Researcher: The target is an anti-sigma factor domain-containing protein from Brachybacterium.

Target sequence: MRRNRWTAVAASALLLTTIAGAGLWNNERIAEQDARASLEAMASEQADAEAERAMLSTILASDDASHLVIPSQDGGSLQLMYSRQQGAMLVQAADLPALPAEETYQLWMIDDSGIASAGLLEDPGAAAMHDGAIPEGVTVGLTIEPAGGSEQPTMDPIAAGVLS

Starting minibinder: MKISKKELRELLAEIFQDLMEIIDEVAKKAIKKAGKKDIKEVKKTRTELARMLVKLIIQIFVELTSDEEEPKTEDEVMKKIKKKWKKKT

Modelled complex:
């Protein structure tokens, strides 16, 4: 029955409308903040969200779309979705423990040429994005680093996996 | 009942596009009803919803395709990576 797809779309629309309405109520209660700093943060967050959307669409359109789930030794996991053909990868945390403010999670890509930062997982609502080469057999690792990240890992990885 | 990885990927792409269009349409309607100072809050909410949807699509793709791959043990993978890690650091 074609109505089942319509019912699911309608239910999703109602849910999203309710969430948007609740968000508007919550935002009106927020005290006044530094307007300039707030505008710059909102513009940056919007740009990141648009980039995440574009990268997900690129990966989903690719015949080589792939995934990897990497368990963390400290609990939780990383969920990776990538396309080597498109040079695009999204990494998100699932249930990783919260860190103190002076620490952050940092991603690394490791291959024969060395170890390079692949971004920070500071914001639990945001994915880390990689736009570039994903060599065959490259390793993705996760460490806990000082806030702001490190130039090289300061510890053994708490999660690591190989992208075949 | 089986769905191919390609068919799942195409379905998720369609759902993602459809839901993003709904989010955008709801935001447009809310902006038309909002005063000028409330427009920023509507855009913030739209951005948050878009990010939530991205996370959800990734979770669904990962969950529905995990059964098609032969899992490697976590210990074997970590052992190999710790060797590489020590050599490079």

Modeller: All structures and binding outcomes here are computed, and none is measured.

Researcher: The first variant is Ile58Val/Val62Ile/Leu64Val, in binder helix 2. Ile58 rests on target Met81, Leu90 and Gln92, Val62 on target His67 and Gln79, and Leu64 has no stable partner.

Modeller: It ranks better and becomes the incumbent. Val58 gives up target Leu90, while Ile62 adds target Val69. Redistributing nonpolar bulk may fit these strands more closely.

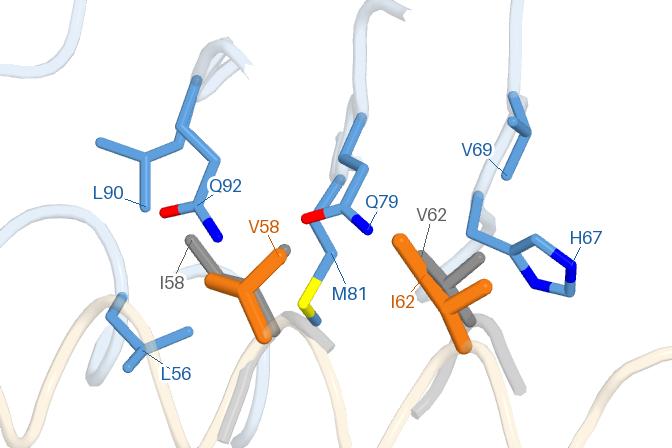
Ile58Val and Val62Ile near target His67, Val69 and Met81, with old side chains gray, new ones orange and target residues blue. These views use one predicted model apiece and draw its polar contacts as dashes; the text counts only contacts that most of the models share.

Researcher: What about Arg9Ser/Arg51Tyr/Glu74Asn? Arg9, in helix 1, hydrogen-bonds to the target backbone and pairs with target Asp63. Arg51, in helix 2, pairs with target Glu52. Glu74, in helix 3, is free.

Modeller: This is predicted to bind worse. Ser9 and Tyr51 make backbone hydrogen bonds, but both salt bridges disappear, suggesting these acidic sites prefer positive partners.

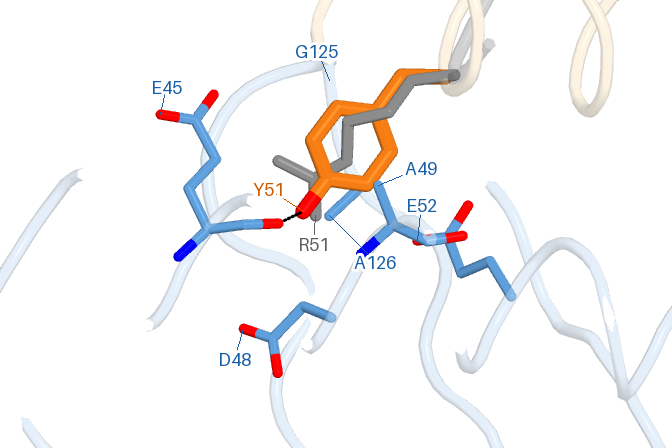
Arg51Tyr near target Glu45, Ala49 and Glu52.

Researcher: And Arg9Leu/Asp18Ser/Leu56Met/Val58Leu? Arg9 holds target Asp63, Val58 meets target Met81 and Gln92, and the others lack steady contacts.

Modeller: It ranks far worse. Leu9 lies against target Leu60 and Ala65 but cannot reproduce arginine's polar bonds. Leu58 reaches target Leu90, while neighbouring binder residues Phe61 and Ile62 lose contacts. Either could contribute.

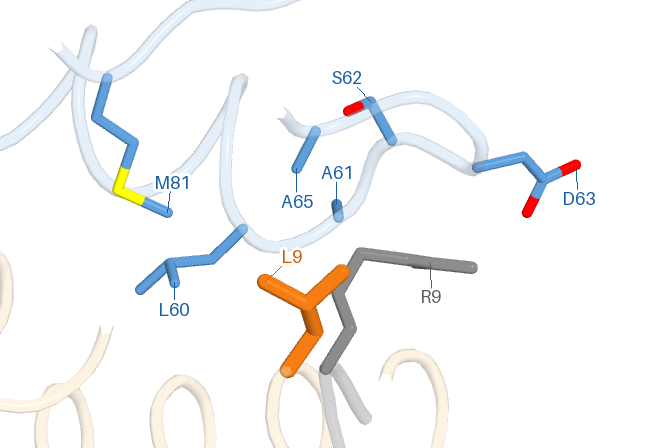
Arg9Leu near target Leu60, Asp63 and Ala65.

Researcher: Next is Phe16Leu/Thr45Ile/Glu74Asn/Trp85Phe. In helix 1, Phe16 touches target Arg53 and Leu56. In helix 2, Thr45 touches target Leu24. In helix 3, Glu74 is free and Trp85 covers target Trp108, Ile110 and Pro157.

Modeller: The variant outperforms in silico and takes over as incumbent. Leu16 adds target Ser57, and Phe85 trades target Trp108 for Ile115 and Asp156. Ile45 and Asn74 only graze the target. The smaller side chains at 16 and 85 may settle more easily, though neither is tested alone.

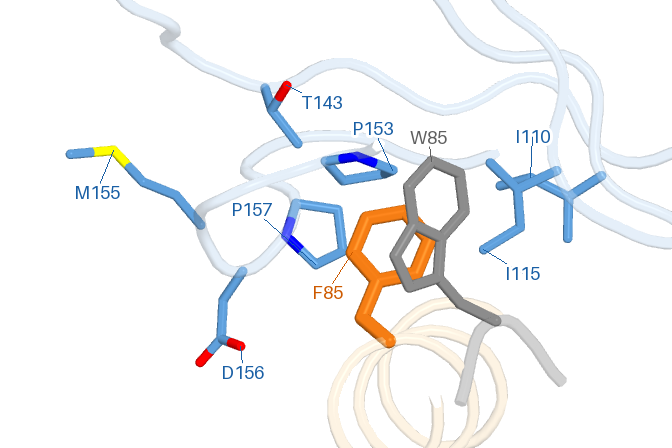
Trp85Phe near target Ile110, Ile115 and Pro157, with the old binder laid onto the new pose.

Researcher: How does Arg51Asn/Asn74Glu/Met78Val fare? Arg51 pairs with target Glu52, Asn74 brushes target Pro71, and Met78, in helix 3, spans target Pro157 through Ala160.

Modeller: It is predicted to bind far worse, and the pose moves. Asn51 has no salt bridge, and Val78 scarcely reaches target Ala160. Lost charge and lost reach are both plausible causes.

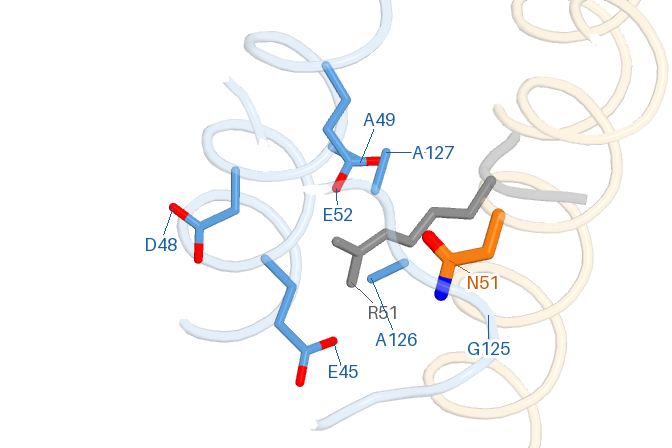
Arg51Asn near target Asp48, Glu52 and Gly125.

Researcher: Consider Leu19Ile/Lys55Arg/Asn74Glu. Leu19, in helix 1, touches target Ser12 and Leu15. Lys55, in helix 2, hydrogen-bonds with target Gln92, Ala93 and Pro124. Asn74 brushes target Pro71.

Modeller: Together they are predicted to be helpful, so all carry forward. Ile19 moves to target Leu16, Arg55 keeps lysine's partners, and Glu74 has no lasting contact. These contacts leave the gain unexplained.

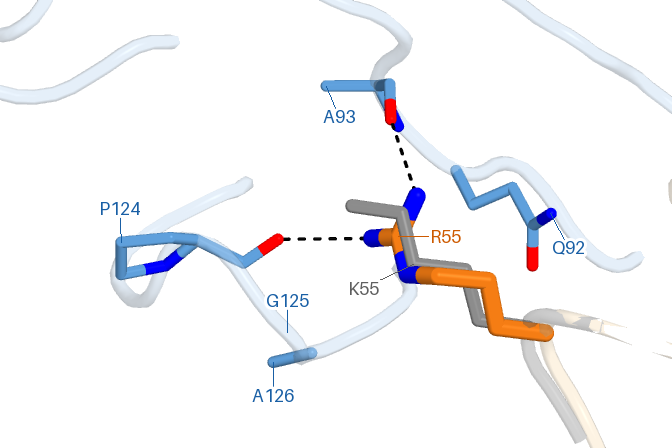
Lys55Arg near target Gln92, Ala93 and Pro124.

Researcher: What of Ala30Leu/Met78Phe/Thr89Ala? Met78 lies on target Pro157, Ala159 and Ala160. Ala30, in helix 1, and the terminal Thr89 are unengaged.

Modeller: The set is predicted to be harmless, with no gain, so the incumbent stays. Phe78 exchanges target Pro157 for Gln73 and keeps both alanines. Another large nonpolar side chain apparently serves here.

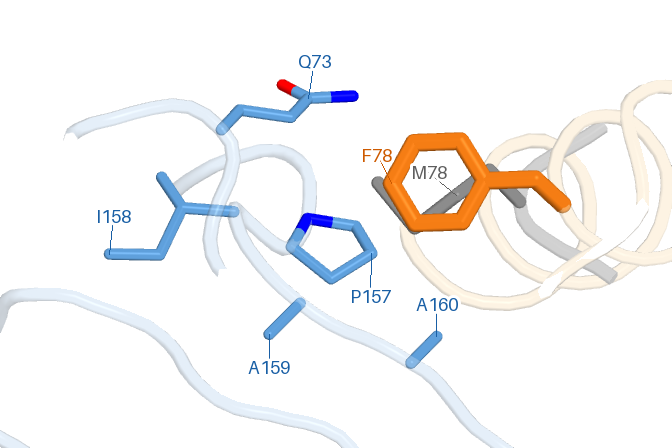
Met78Phe near target Gln73, Ala159 and Ala160.

Researcher: Now Arg9Tyr/Lys37Tyr/Val54Tyr/Phe85Ile. Arg9 pairs with target Asp63. In helix 2, Lys37 is free and Val54 meets target Arg53 and Leu56. Phe85 covers the target's Ile110 patch.

Modeller: This underperforms badly in silico, with a shifted pose. Tyr9 loses the polar bonds, and Ile85 loses target Ile110, Ile115 and Thr143. Tyr54 gains contacts, but its bulk may displace the helix.

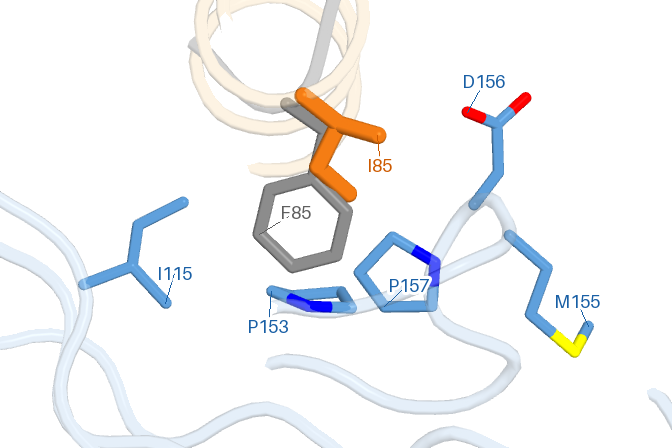
Phe85Ile near target Ile115, Pro153 and Pro157, with the old binder laid onto the new pose.

Researcher: And Leu12Ala/Lys44Arg/Leu49Val? Leu12, in helix 1, touches target Leu60. In helix 2, Lys44 skims target Met42 and Leu49 touches target Ala20.

Modeller: It ranks worse. All keep their partners, although binder Lys5, Phe61 and Ile62 lose contacts. Shortening the leucines may loosen the packing.

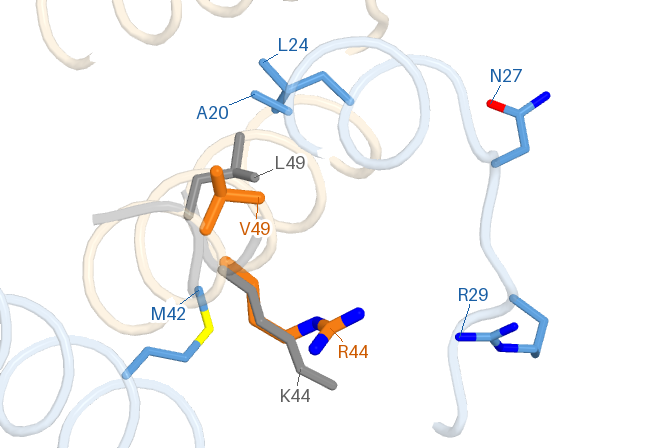
Lys44Arg and Leu49Val near target Ala20, Leu24 and Met42.

Researcher: Then Lys40Arg/Lys82His/Lys88Glu? Lys40, in helix 2, rests on target Leu39 and Met42. In helix 3, Lys82 touches target Asp156 and Lys88 target Ile115.

Modeller: It ranks about level and is not kept. The pose shifts, Arg40 retains its partners, and His82 and Glu88 give up theirs. Those helix 3 lysines seem dispensable.

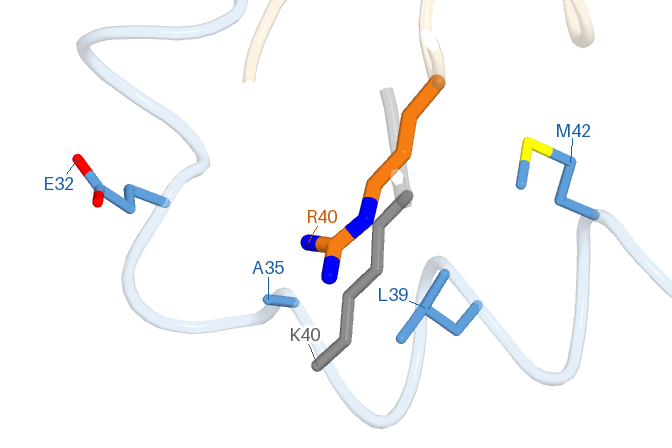
Lys40Arg near target Leu39 and Met42.

Researcher: Take Ile19Glu/Ile60Ser/Phe61Ile. Ile19 meets target Leu16. In helix 2, Ile60 grazes target Ser12, and Phe61 sits on target Ala65, His67 and Met81.

Modeller: These are predicted to be very harmful. Glu19 hydrogen-bonds to target Thr17, Ser60 makes no steady contact, and Ile61 loses target Ala65. Binder Arg9 also loses its salt bridge. Removing so much nonpolar surface may unsettle both helices.

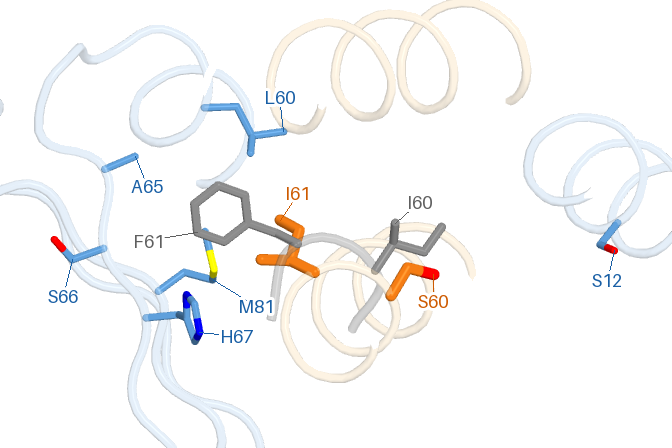
Phe61Ile and Ile60Ser near target Ser12, Ala65, His67 and Met81.

Researcher: What happens with Arg9Phe/Arg51Trp/Gln59Gly/Phe61Tyr? Both arginines form salt bridges, Gln59 in helix 2 skims target Gln79 and Gln92, and Phe61 sits against target His67.

Modeller: It ranks far worse. No reliable pose emerges, so new contacts cannot be read. Losing both charges could matter, as could putting flexible glycine in a helix.

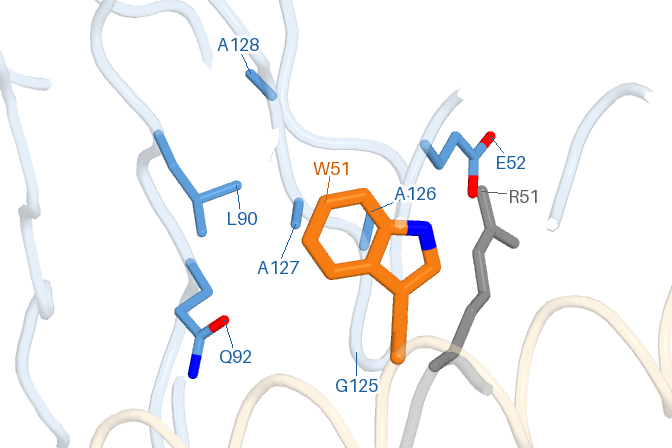
Arg51Trp with target Glu52, Gln92 and Ala126.

Researcher: How about Lys44Met/Val54Met/Arg55Lys/Lys84Arg? Lys44 skims target Met42, Val54 meets target Arg53 and Leu56, and Arg55 bonds to target Gln92, Ala93 and Pro124. Lys84, in helix 3, bonds to target Asp111 and Asp112.

Modeller: The variant is predicted to bind worse. Met54 adds target Glu52, but Lys55 hydrogen-bonds only to target Ala93, and Arg84 lacks the Asp112 salt bridge. Lysine has made the full set of bonds at 55 before, so the accompanying changes may be disturbing it.

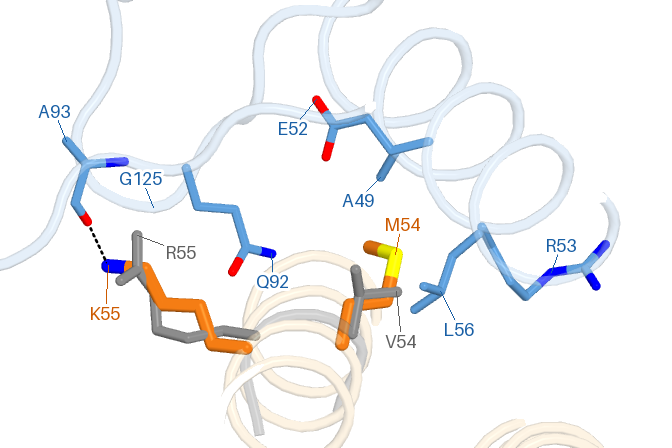
Val54Met and Arg55Lys near target Glu52, Leu56, Gln92 and Ala93.

Researcher: And Leu16Met/Lys44Glu/Leu53Trp/Phe85Ile? Binder Leu16 touches target Arg53, Leu56 and Ser57, and Lys44 skims target Met42. Leu53, in helix 2, brushes target Leu16, while Phe85 covers the Ile110 patch.

Modeller: It underperforms in silico, and the binder repositions. Trp53 reaches target Ala13, but Met16 keeps only target Arg53, and Ile85 only target Pro153. Glu44 sits near the like-charged target Glu45. Thinner packing and repulsion probably both contribute.

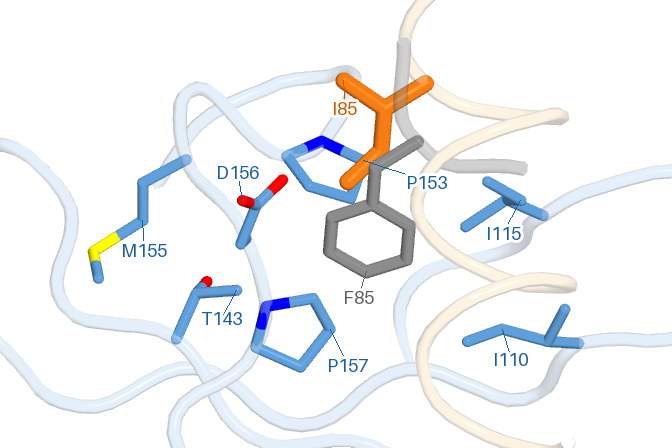
Phe85Ile near target Ile110, Pro153 and Pro157.

Researcher: Next, Leu53Phe/Arg55Gln/Ile60Gln/Lys84Trp. Leu53 and Ile60 lightly touch target Leu16 and Ser12, respectively. Arg55 bonds to target Gln92, Ala93 and Pro124, and Lys84 to target Asp111 and Asp112.

Modeller: The combination is predicted to be strongly harmful, again with an altered pose. Phe53 settles on target Leu16 and Trp84 on target Ile110, but the bonds to target Asp111 and Asp112 vanish. Gln55 swaps target Ala93 and Pro124 for Gly125. Added packing apparently cannot replace these polar links, and a polar residue at 60 may weaken the binder's core.

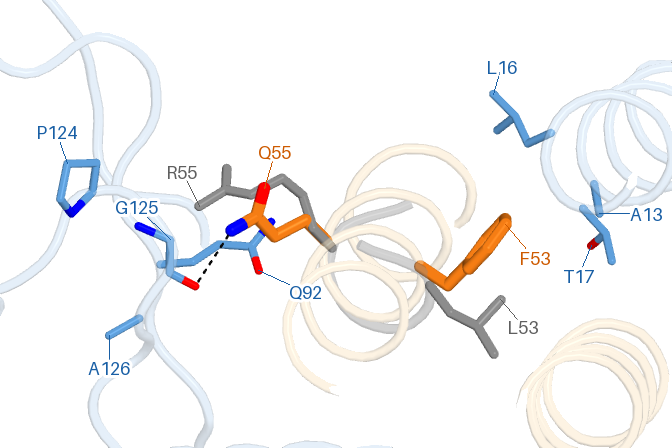
Arg55Gln and Leu53Phe near target Leu16, Gln92 and Gly125.

Researcher: What about Lys40Arg/Arg55Lys/Gln59Glu/Phe85Trp? Lys40 rests on target Leu39 and Met42, Arg55 has the same bonds, Gln59 skims target Gln79 and Gln92, and Phe85 covers the Ile110 patch.

Modeller: It ranks about the same, leaving the incumbent in place. Arg40, Lys55 and Glu59 preserve their contacts. Trp85 adds target Trp108 and a backbone bond to target Met155, while binder Ile81 loses packing. Either ring seems acceptable.

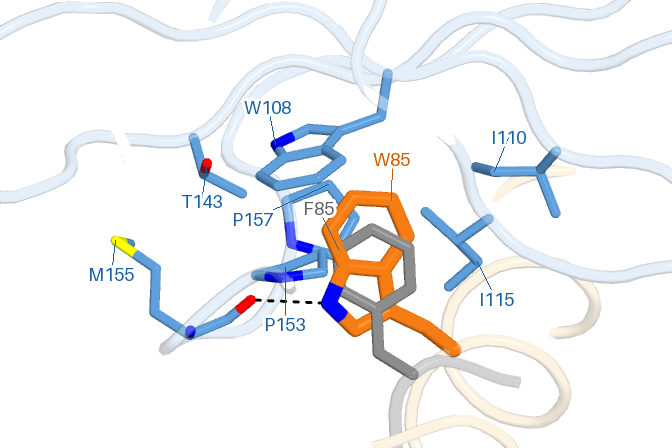
Phe85Trp near target Trp108, Ile110 and Met155.

Researcher: Which design is best overall?

Modeller: The incumbent, which carries Phe16Leu/Leu19Ile/Thr45Ile/Lys55Arg/Ile58Val/Val62Ile/Leu64Val/Trp85Phe. It ranks far better than the start, with a confidently predicted interface.

Final sequence: MKISKKELRELLAEILQDIMEIIDEVAKKAIKKAGKKDIKEVKKIRTELARMLVRLIVQIFIEVTSDEEEPKTEDEVMKKIKKKFKKKT

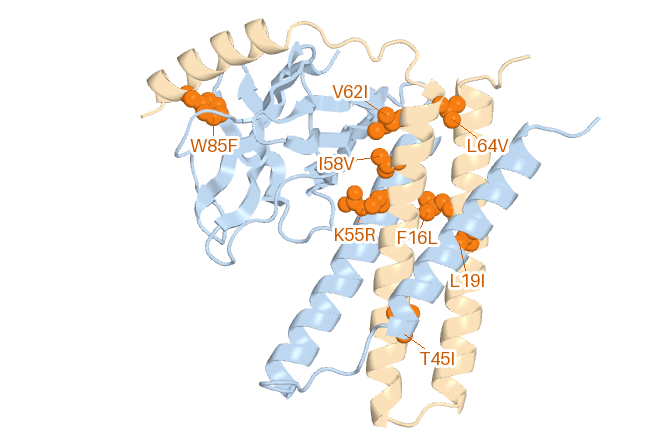
The whole final complex, with the target pale blue, the binder pale orange and side chains that differ from the start as orange spheres.

Researcher: What does this target want from a binder?

Modeller: Changes always come in groups, so preferences at single positions are inferences. The predictions favor positive side chains facing the target's acids: binder Arg9 at Asp63, Arg51 at Asp48 and Glu52, and Lys84 at Asp112. At binder position 55, arginine or lysine can reach the target backbone.

They also favor closely fitted nonpolar packing. Binder Leu12, Leu16 and Val54 cover the target helix from Arg53 to Leu60, while Val58, Phe61 and Ile62 cover the strands around target His67 and Met81. Position 78 suits methionine or phenylalanine, and the target's Ile110 patch suits phenylalanine or tryptophan at 85.

The things to avoid, by these predictions, are neutral residues at 9 or 51, extra bulk at 54, polar residues at 60, and short branched side chains at 61, 78 or 85.